# Side-chain edits to a minibinder against 3-dehydroquinate dehydratase

The starting design is a 76-residue minibinder that lays its β-sheet against a largely helical surface of bacterial 3-dehydroquinate dehydratase. All structures and outcomes here come from computed predictions of the interface, not from measured affinities.

Target sequence: MKILLLNGVNMNMLGRRDPALYGTLTLVELEEIVSERAALIGATVVAEQSNCEGKLVDILQQTDADAVVFNAGAYSHYSYALRDCIECIAVPVVEVHMTDIYKRKEFRHTDVLADVCRARFYGNGINSYIEAVDFAVREWGKNE

Starting design: GEEEEEEEIIKEAMEKLAKRVLEKKEKNLNIAPAIVEINGKLIIFLGVLRKTEDGEEEIEFKDLTSGEVVKYRLER

On the binder's first strand, Ile31, Pro33 and Ile35 follow the target helix from Val28 to Leu40. Leu42, Ile44 and Leu46 on the second strand lie against the same helix. From the binder's own helix, Arg20 and Lys24 form salt bridges with target Glu36 and Glu32, respectively. Binder Lys62 and Leu64 reach a target loop at Thr24 and Leu25.

Each step edits the current lead, initially this design, and is compared with it.

## 1. L29Y and P33Y

Binder Leu29, in a loop, grazes target Glu32, while Pro33 rests against target Glu32, Ile33 and Glu36. Applied to this binder, L29Y and P33Y are predicted to be detrimental to binding, and the lead is unchanged. The variant cannot be placed reliably on the target. Tyrosine may be too bulky where proline sat close to the helix, although the loop edit could also contribute.

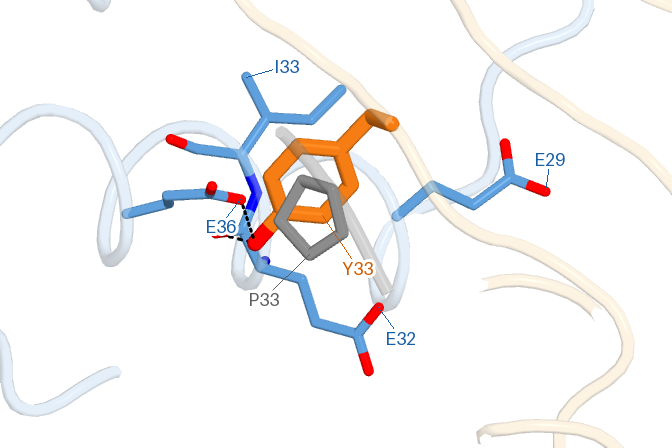
P33Y near target Glu29, Glu32, Ile33 and Glu36, with the old side chain in gray, the new one in orange and target residues in blue. Only one of the repeated predictions is pictured each time, with dashes for its possible hydrogen bonds; only those that persist from model to model count as bonds in the text.

## 2. R20K and V48R

Binder Arg20 pairs with target Glu36, and Val48, on the second strand, only brushes target Glu29. Predicted engagement of the target intensifies with R20K and V48R, and this variant becomes the lead. Lys20 preserves the salt bridge to Glu36, and Arg48 adds one to Glu29. The added bridge is the likelier source of the gain, since a long, positive side chain suits this acidic helix, but neither edit is tested alone.

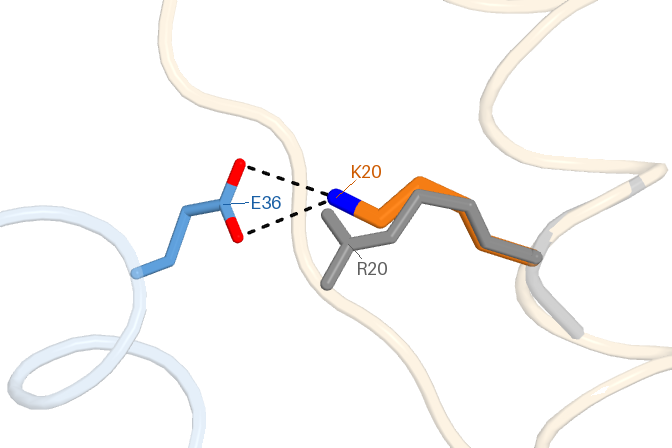
R20K beside target Glu36.

## 3. A34V, I35F, I44R and K62F

Binder Ala34 is marginally in contact with target Glu36, and Ile35 lies against target Glu36, Arg37 and Leu40. Binder Ile44 touches target Ile33, and Lys62 hydrogen-bonds to target Thr24. Predicted affinity following the four edits decreases sharply, so the lead stays. No dependable binding arrangement emerges. A charge against Ile33 and a larger ring at position 35 are both plausible liabilities, but their effects cannot be separated.

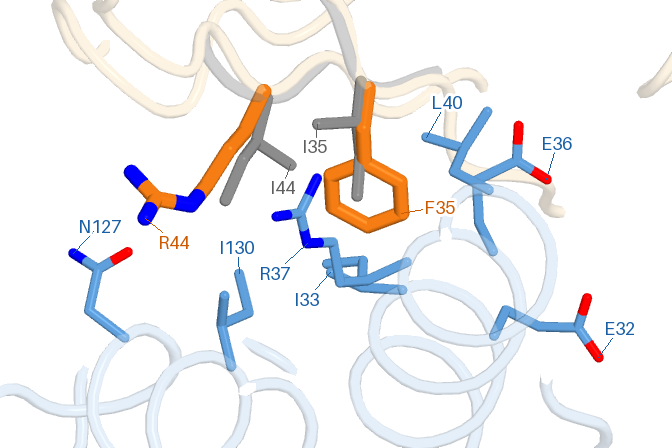
I35F and I44R, laid onto the earlier design's pose, near target Ile33, Glu36, Arg37, Leu40 and Ile130.

## 4. P33V and I44V

Binder Pro33 and Ile44 both touch target Ile33, with the proline also meeting Glu32 and Glu36. With P33V and I44V in place, the binder is expected to bind less well, and the edits are dropped. Both valines retain their predecessors' partners. Binder Leu64 gains contact with target Ile33, while Lys62 loses its hydrogen bond to target Thr24. Shortening position 44 may loosen the hydrophobic packing, though these contacts do not settle the cause.

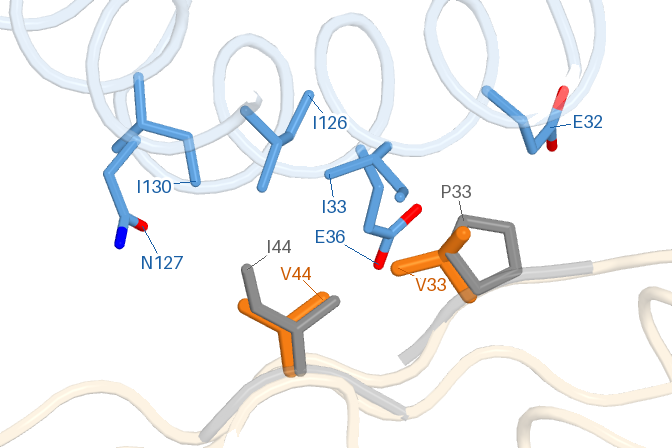
P33V and I44V near target Glu32, Ile33, Glu36, Ile126 and Ile130.

## 5. K24R, I31F, P33V and L42V

Binder Lys24 pairs with target Glu32, and Ile31 covers target Val28, Glu29 and Glu32. Binder Pro33 sits over target Glu32, Ile33 and Glu36, and Leu42 leans on target Arg37. Built from the current lead, the four-edit variant is the stronger binder in the prediction and takes its place.

Arg24, Phe31 and Val33 keep the same partners, while Val42 nearly withdraws from target Arg37. That arginine now forms a salt bridge with binder Glu37. Binder Arg48 gains a hydrogen bond to the backbone of target Thr24, and Lys62 loses its bond to that residue. Phenylalanine may cover Val28 and the glutamates' carbon stems more fully, but no single edit can be credited. P33V, present in step 4 too, is evidently compatible with a predicted gain.

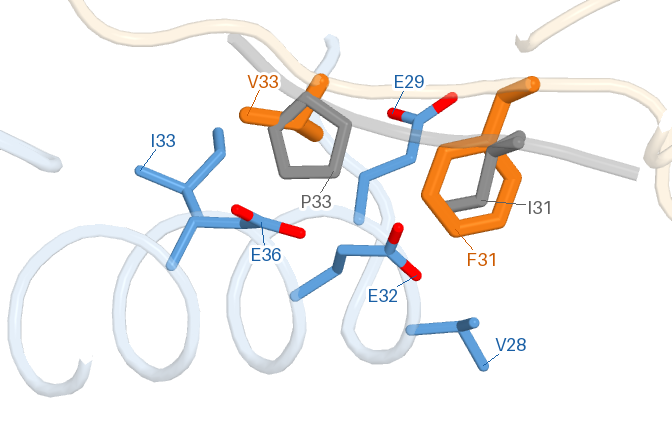
I31F and P33V against target Val28, Glu29, Glu32, Ile33 and Glu36.

## 6. F31Q and A32L

Binder Phe31 lies over target Val28, Glu29 and Glu32, whereas its neighbor Ala32 makes no lasting contact. When F31Q and A32L are introduced, the modelled complex is much weaker, and the lead stands. The binder's position becomes uncertain. Polar glutamine probably replaces the ring's nonpolar surface poorly, although leucine could also disturb the strand.

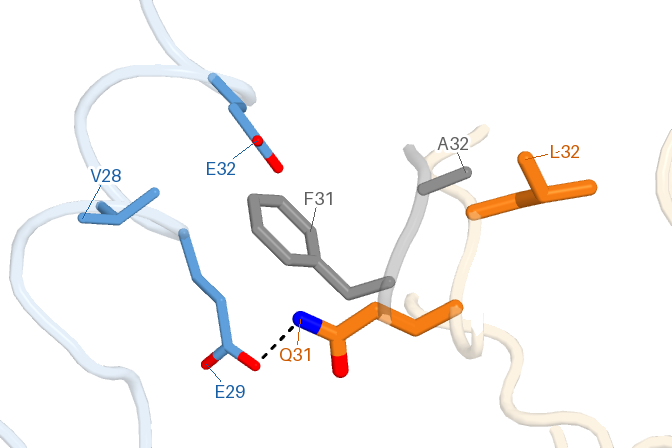
F31Q and A32L near target Val28, Glu29 and Glu32.

## 7. F31Y and E37R

Binder Phe31 covers the patch around target Val28, and Glu37 pairs with target Arg37. Applied to the lead, F31Y and E37R are predicted to be strongly detrimental and are not kept. The prediction yields no trustworthy placement. The charge reversal would set arginine against arginine, a likely source of repulsion, so the cost of tyrosine's hydroxyl remains unclear.

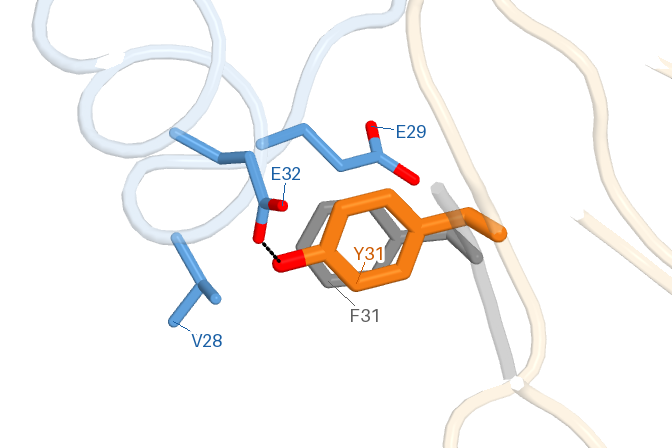
F31Y near target Val28, Glu29 and Glu32.

## 8. R24V and R48F

Binder Arg24 bridges to target Glu32, while Arg48 binds target Glu29 and the Thr24 backbone. Computed engagement of the target wanes with R24V and R48F, and both arginines are retained. Val24 loses touch with the target, and Phe48 rests on Glu29 without pairing with its charge. Binder Val42, Ile44 and Leu46 gain contacts with target Ile130, Ile126 and Ile33, respectively. This extra packing apparently fails to repay the lost polar interactions.

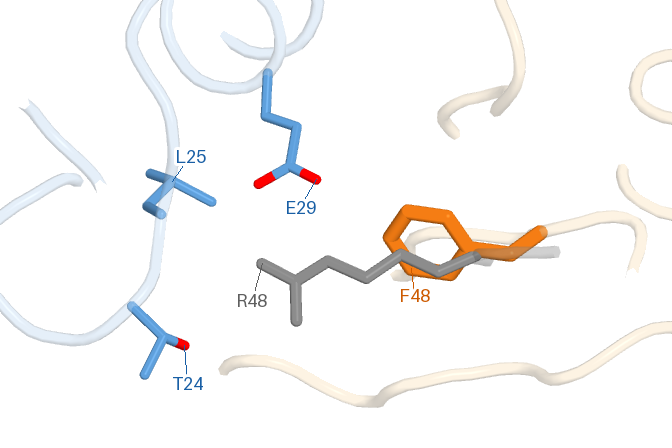
R48F near target Thr24, Leu25 and Glu29.

## 9. F61L and E68K

Neither binder Phe61, on the third strand, nor Glu68, on the fourth, has a persistent target contact. Predicted affinity following F61L and E68K increases greatly, making this variant the current lead. The new residues also stay off the target, but binder Ile44 gains contact with target Ile126. That hardly explains so large a change. Leucine might let the sheet settle differently, or lysine might make the binder's charge more suitable for an acidic surface.

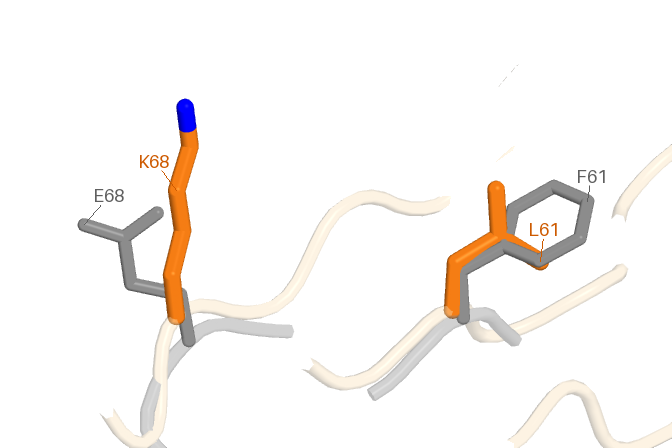
F61L and E68K, with no target residue close enough to be drawn.

## 10. R24Q and I44Q

Binder Arg24 pairs with target Glu32, and Ile44 now nestles among target Ile33, Ile126 and Ile130. With R24Q and I44Q in place, the binder is expected to bind far worse, leaving the lead as it is. No well-defined complex is obtained. The edits remove a positive charge and put a polar amide into a hydrophobic cluster, and either could account for the loss.

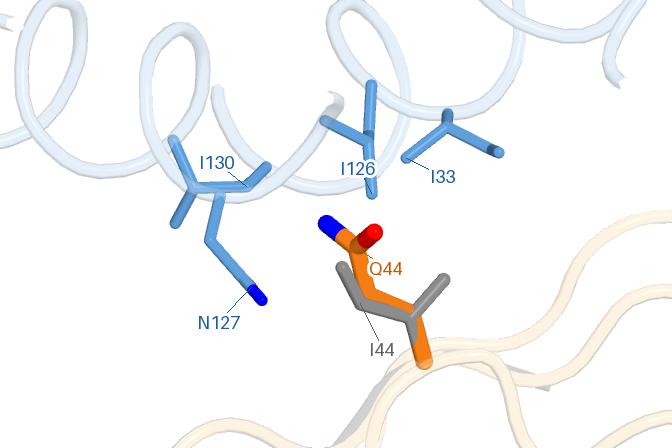
I44Q, laid onto the earlier design's pose, near target Ile33, Ile126, Asn127 and Ile130.

## 11. A18H and Y72V

Binder Ala18, in the helix, and Tyr72, on the fourth strand, make no regular contact with the target. Built from the current lead, the A18H and Y72V variant is predicted to be neither appreciably stronger nor weaker, and is not adopted. His18 and Val72 also remain clear of the interface, which probably explains the tolerance.

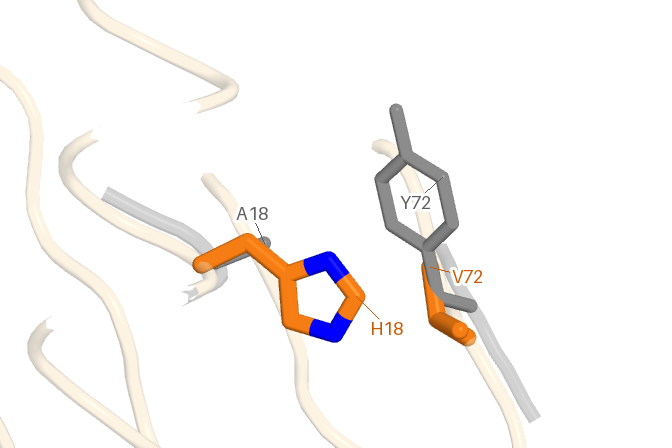
A18H and Y72V, with no target residue near enough to show.

## 12. E8R and I9V

Binder Glu8 and Ile9 sit early in the helix, without target partners. When E8R and I9V are introduced, the modelled complex is essentially no different, and the lead holds. Neither replacement engages the target. Like E68K, E8R turns a negative charge positive, so net charge alone seems an unlikely explanation for step 9.

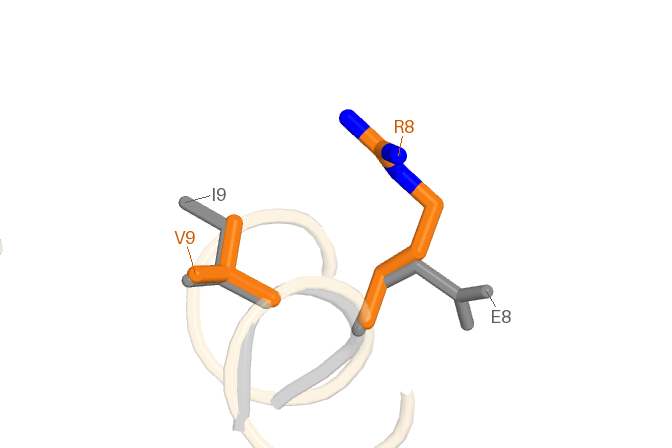
E8R and I9V, with no target residue within drawing range.

## 13. R50V and V70K

Binder Arg50, on the second strand, and Val70, on the fourth, have no consistent hold on the target. Applied to this binder, R50V and V70K are predicted to be roughly neutral and are not carried forward. Neither new side chain finds a partner, suggesting that a positive charge matters mainly where it can reach a target carboxylate.

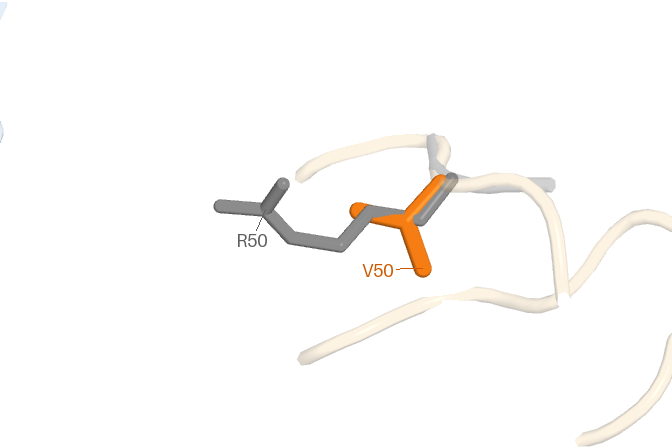
R50V, with no target residue close enough to appear.

## 14. F31L, V33I, I35V and E37K

Binder Phe31, Val33 and Ile35 track the target helix from Val28 to Leu40, and Glu37 pairs with target Arg37. Predicted engagement by the four-edit variant wanes steeply, and the lead is kept. The variant has no convincing docked position. Lysine probably repels target Arg37, and the three conservative swaps may together spoil the strand's fit.

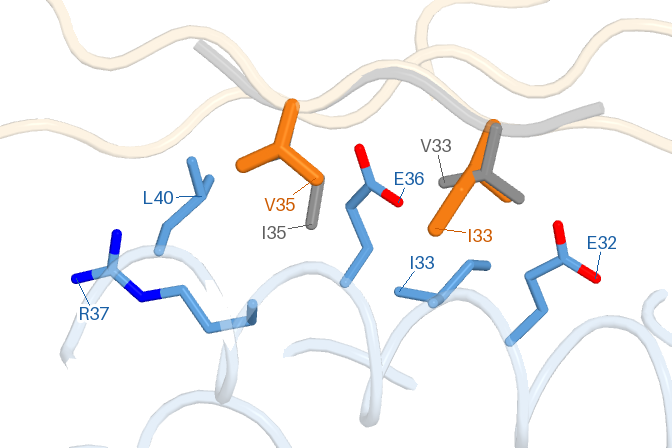
V33I and I35V, laid onto the earlier design's pose, along target Glu32, Ile33, Glu36, Arg37 and Leu40.

## 15. F31Y, E37D, I44K and L46V

Binder Phe31 and Leu46 both touch target Glu29, Glu37 bridges to target Arg37, and Ile44 contacts the target's isoleucine cluster. Predicted affinity following these edits decreases heavily, so none is kept. The binding geometry is unresolved. Lysine among isoleucines is the clearest chemical mismatch, though the shorter Asp37 and Val46 may also fall short of their partners, and Tyr31 adds a hydroxyl.

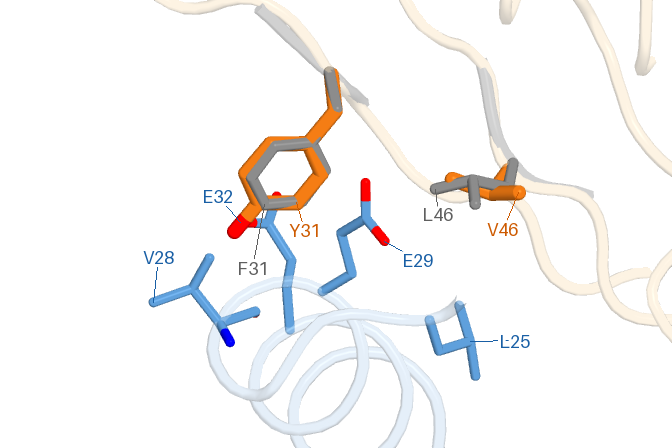
F31Y and L46V, laid onto the earlier design's pose, near target Leu25, Val28, Glu29 and Glu32.

## 16. R24E and F31V

Binder Arg24 and Phe31 both meet target Glu32, and the ring also covers Val28 and Glu29. With R24E and F31V in place, predicted binding is much poorer, and the lead remains. Glu24 has no stable partner, and Val31 reaches only target Glu29. Binder Ile35 also loses target Ile33, and Arg48 loses its bond to the target's Thr24 backbone. Charge repulsion and a smaller nonpolar surface plausibly combine to loosen the interface.

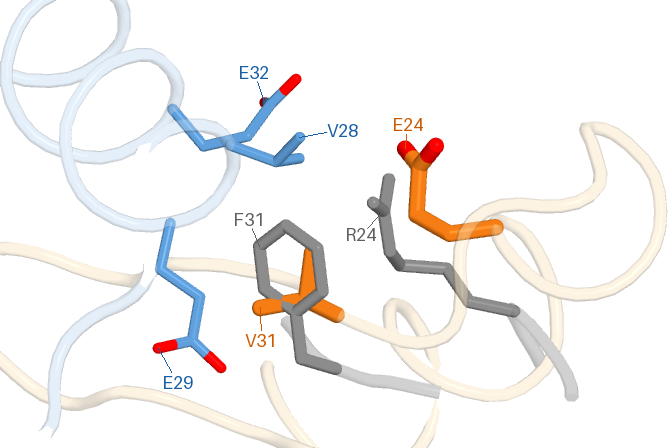
F31V and R24E near target Val28, Glu29 and Glu32.

## 17. I9V, F31K, T52D and R73K

Of the binder residues edited, only Phe31 has sustained target contacts, with Val28, Glu29 and Glu32. Ile9 is in the helix, and Thr52 and Arg73 are in the sheet. Built from the current lead, the variant is predicted to be by far the weaker binder and is discarded. Its placement is unreliable. F31K is the main suspect, especially as I9V was tolerated in step 12. Despite the nearby glutamates, this position seems to need nonpolar surface more than charge.

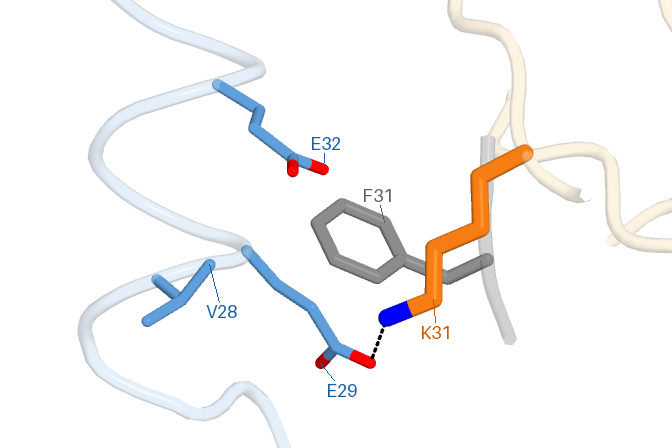
F31K near target Val28, Glu29 and Glu32.

## 18. R24K, F31Q, I44W and R48H

Binder Arg24 pairs with target Glu32, and Arg48 binds target Glu29 and Thr24. Binder Phe31 covers target Val28, and Ile44 sits in the isoleucine cluster. When the four edits are introduced, the modelled complex is far weaker, and the lead is unchanged. No credible arrangement is found. Lysine at position 24 made the salt bridge in earlier designs, so suspicion falls more on polar Gln31, bulky Trp44 and the shorter, largely uncharged His48.

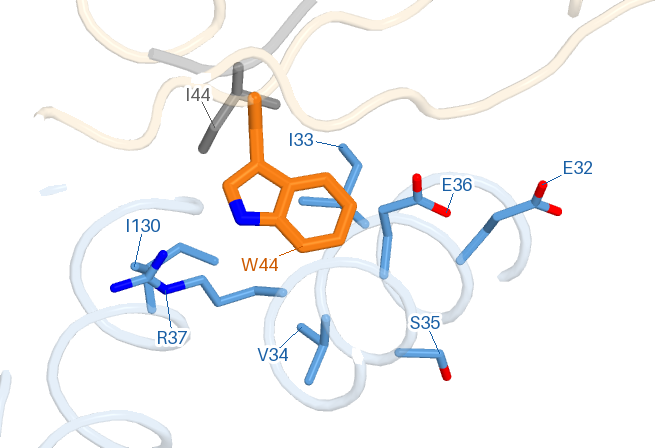
I44W, laid onto the earlier design's pose, near target Glu32, Ile33, Glu36, Arg37 and Ile130.

## 19. F31L and I44Y

Binder Phe31 lies against target Val28, Glu29 and Glu32, and Ile44 against target Ile33, Ile126 and Ile130. Applied to the lead, F31L and I44Y are predicted to be severely detrimental and are set aside. The binder cannot be positioned with any certainty. Tyrosine may crowd the cluster, while leucine offers less surface than phenylalanine.

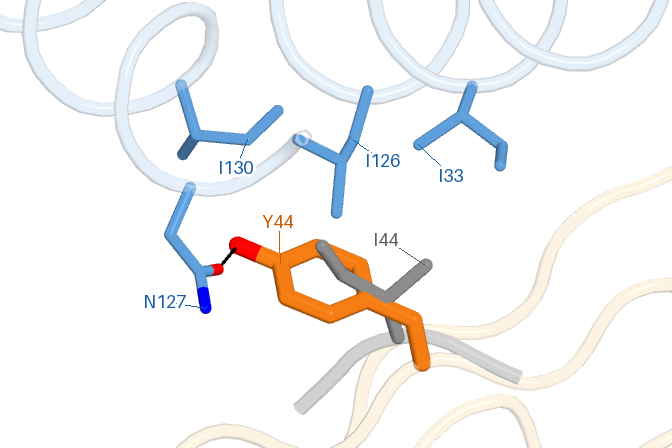
I44Y near target Ile33, Ile126, Asn127 and Ile130.

## The best design and what the target favors

The best design is the lead from step 9, carrying R20K, K24R, I31F, P33V, L42V, V48R, F61L and E68K. Its interface is modelled with confidence, and it is predicted to bind far better than the start.

Final design: GEEEEEEEIIKEAMEKLAKKVLERKEKNLNFAVAIVEINGKVIIFLGRLRKTEDGEEEIELKDLTSGKVVKYRLER

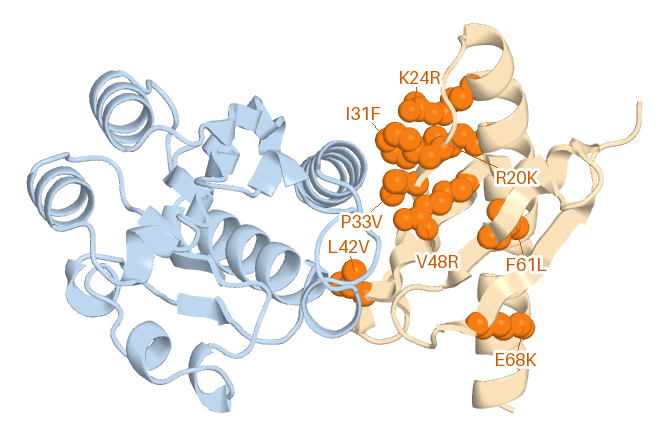
The whole final complex, with the target in pale blue, the binder in pale orange and side chains that differ from the start as orange spheres.

The predictions favor a nonpolar sheet face fitted to the target helix. Binder Phe31 covers target Val28 and the neighboring glutamates, compact Val33 sits over target Ile33, and Ile35 extends to target Leu40. Binder Ile44 meets target Ile33, Ile126 and Ile130, supported by Val42 against Ile130. Binder Leu46 and Leu64 add contacts with target Glu29 and Leu25.

Around this face, they favor complementary charges. Binder Lys20, Arg24 and Arg48 pair with target Glu36, Glu32 and Glu29, respectively, and Arg48 also hydrogen-bonds to target Thr24. Binder Glu37 pairs with target Arg37. Leu61 and Lys68 are worth keeping together, although their predicted benefit is unexplained.

The predictions argue against polar or smaller replacements for binder Phe31, large rings at positions 33, 35 and 44, and polar or shorter side chains at 44. They also disfavor removing the positive charges at 24 and 48 or placing one at 37. Because every edit is made alongside others, these preferences are inferences from combinations.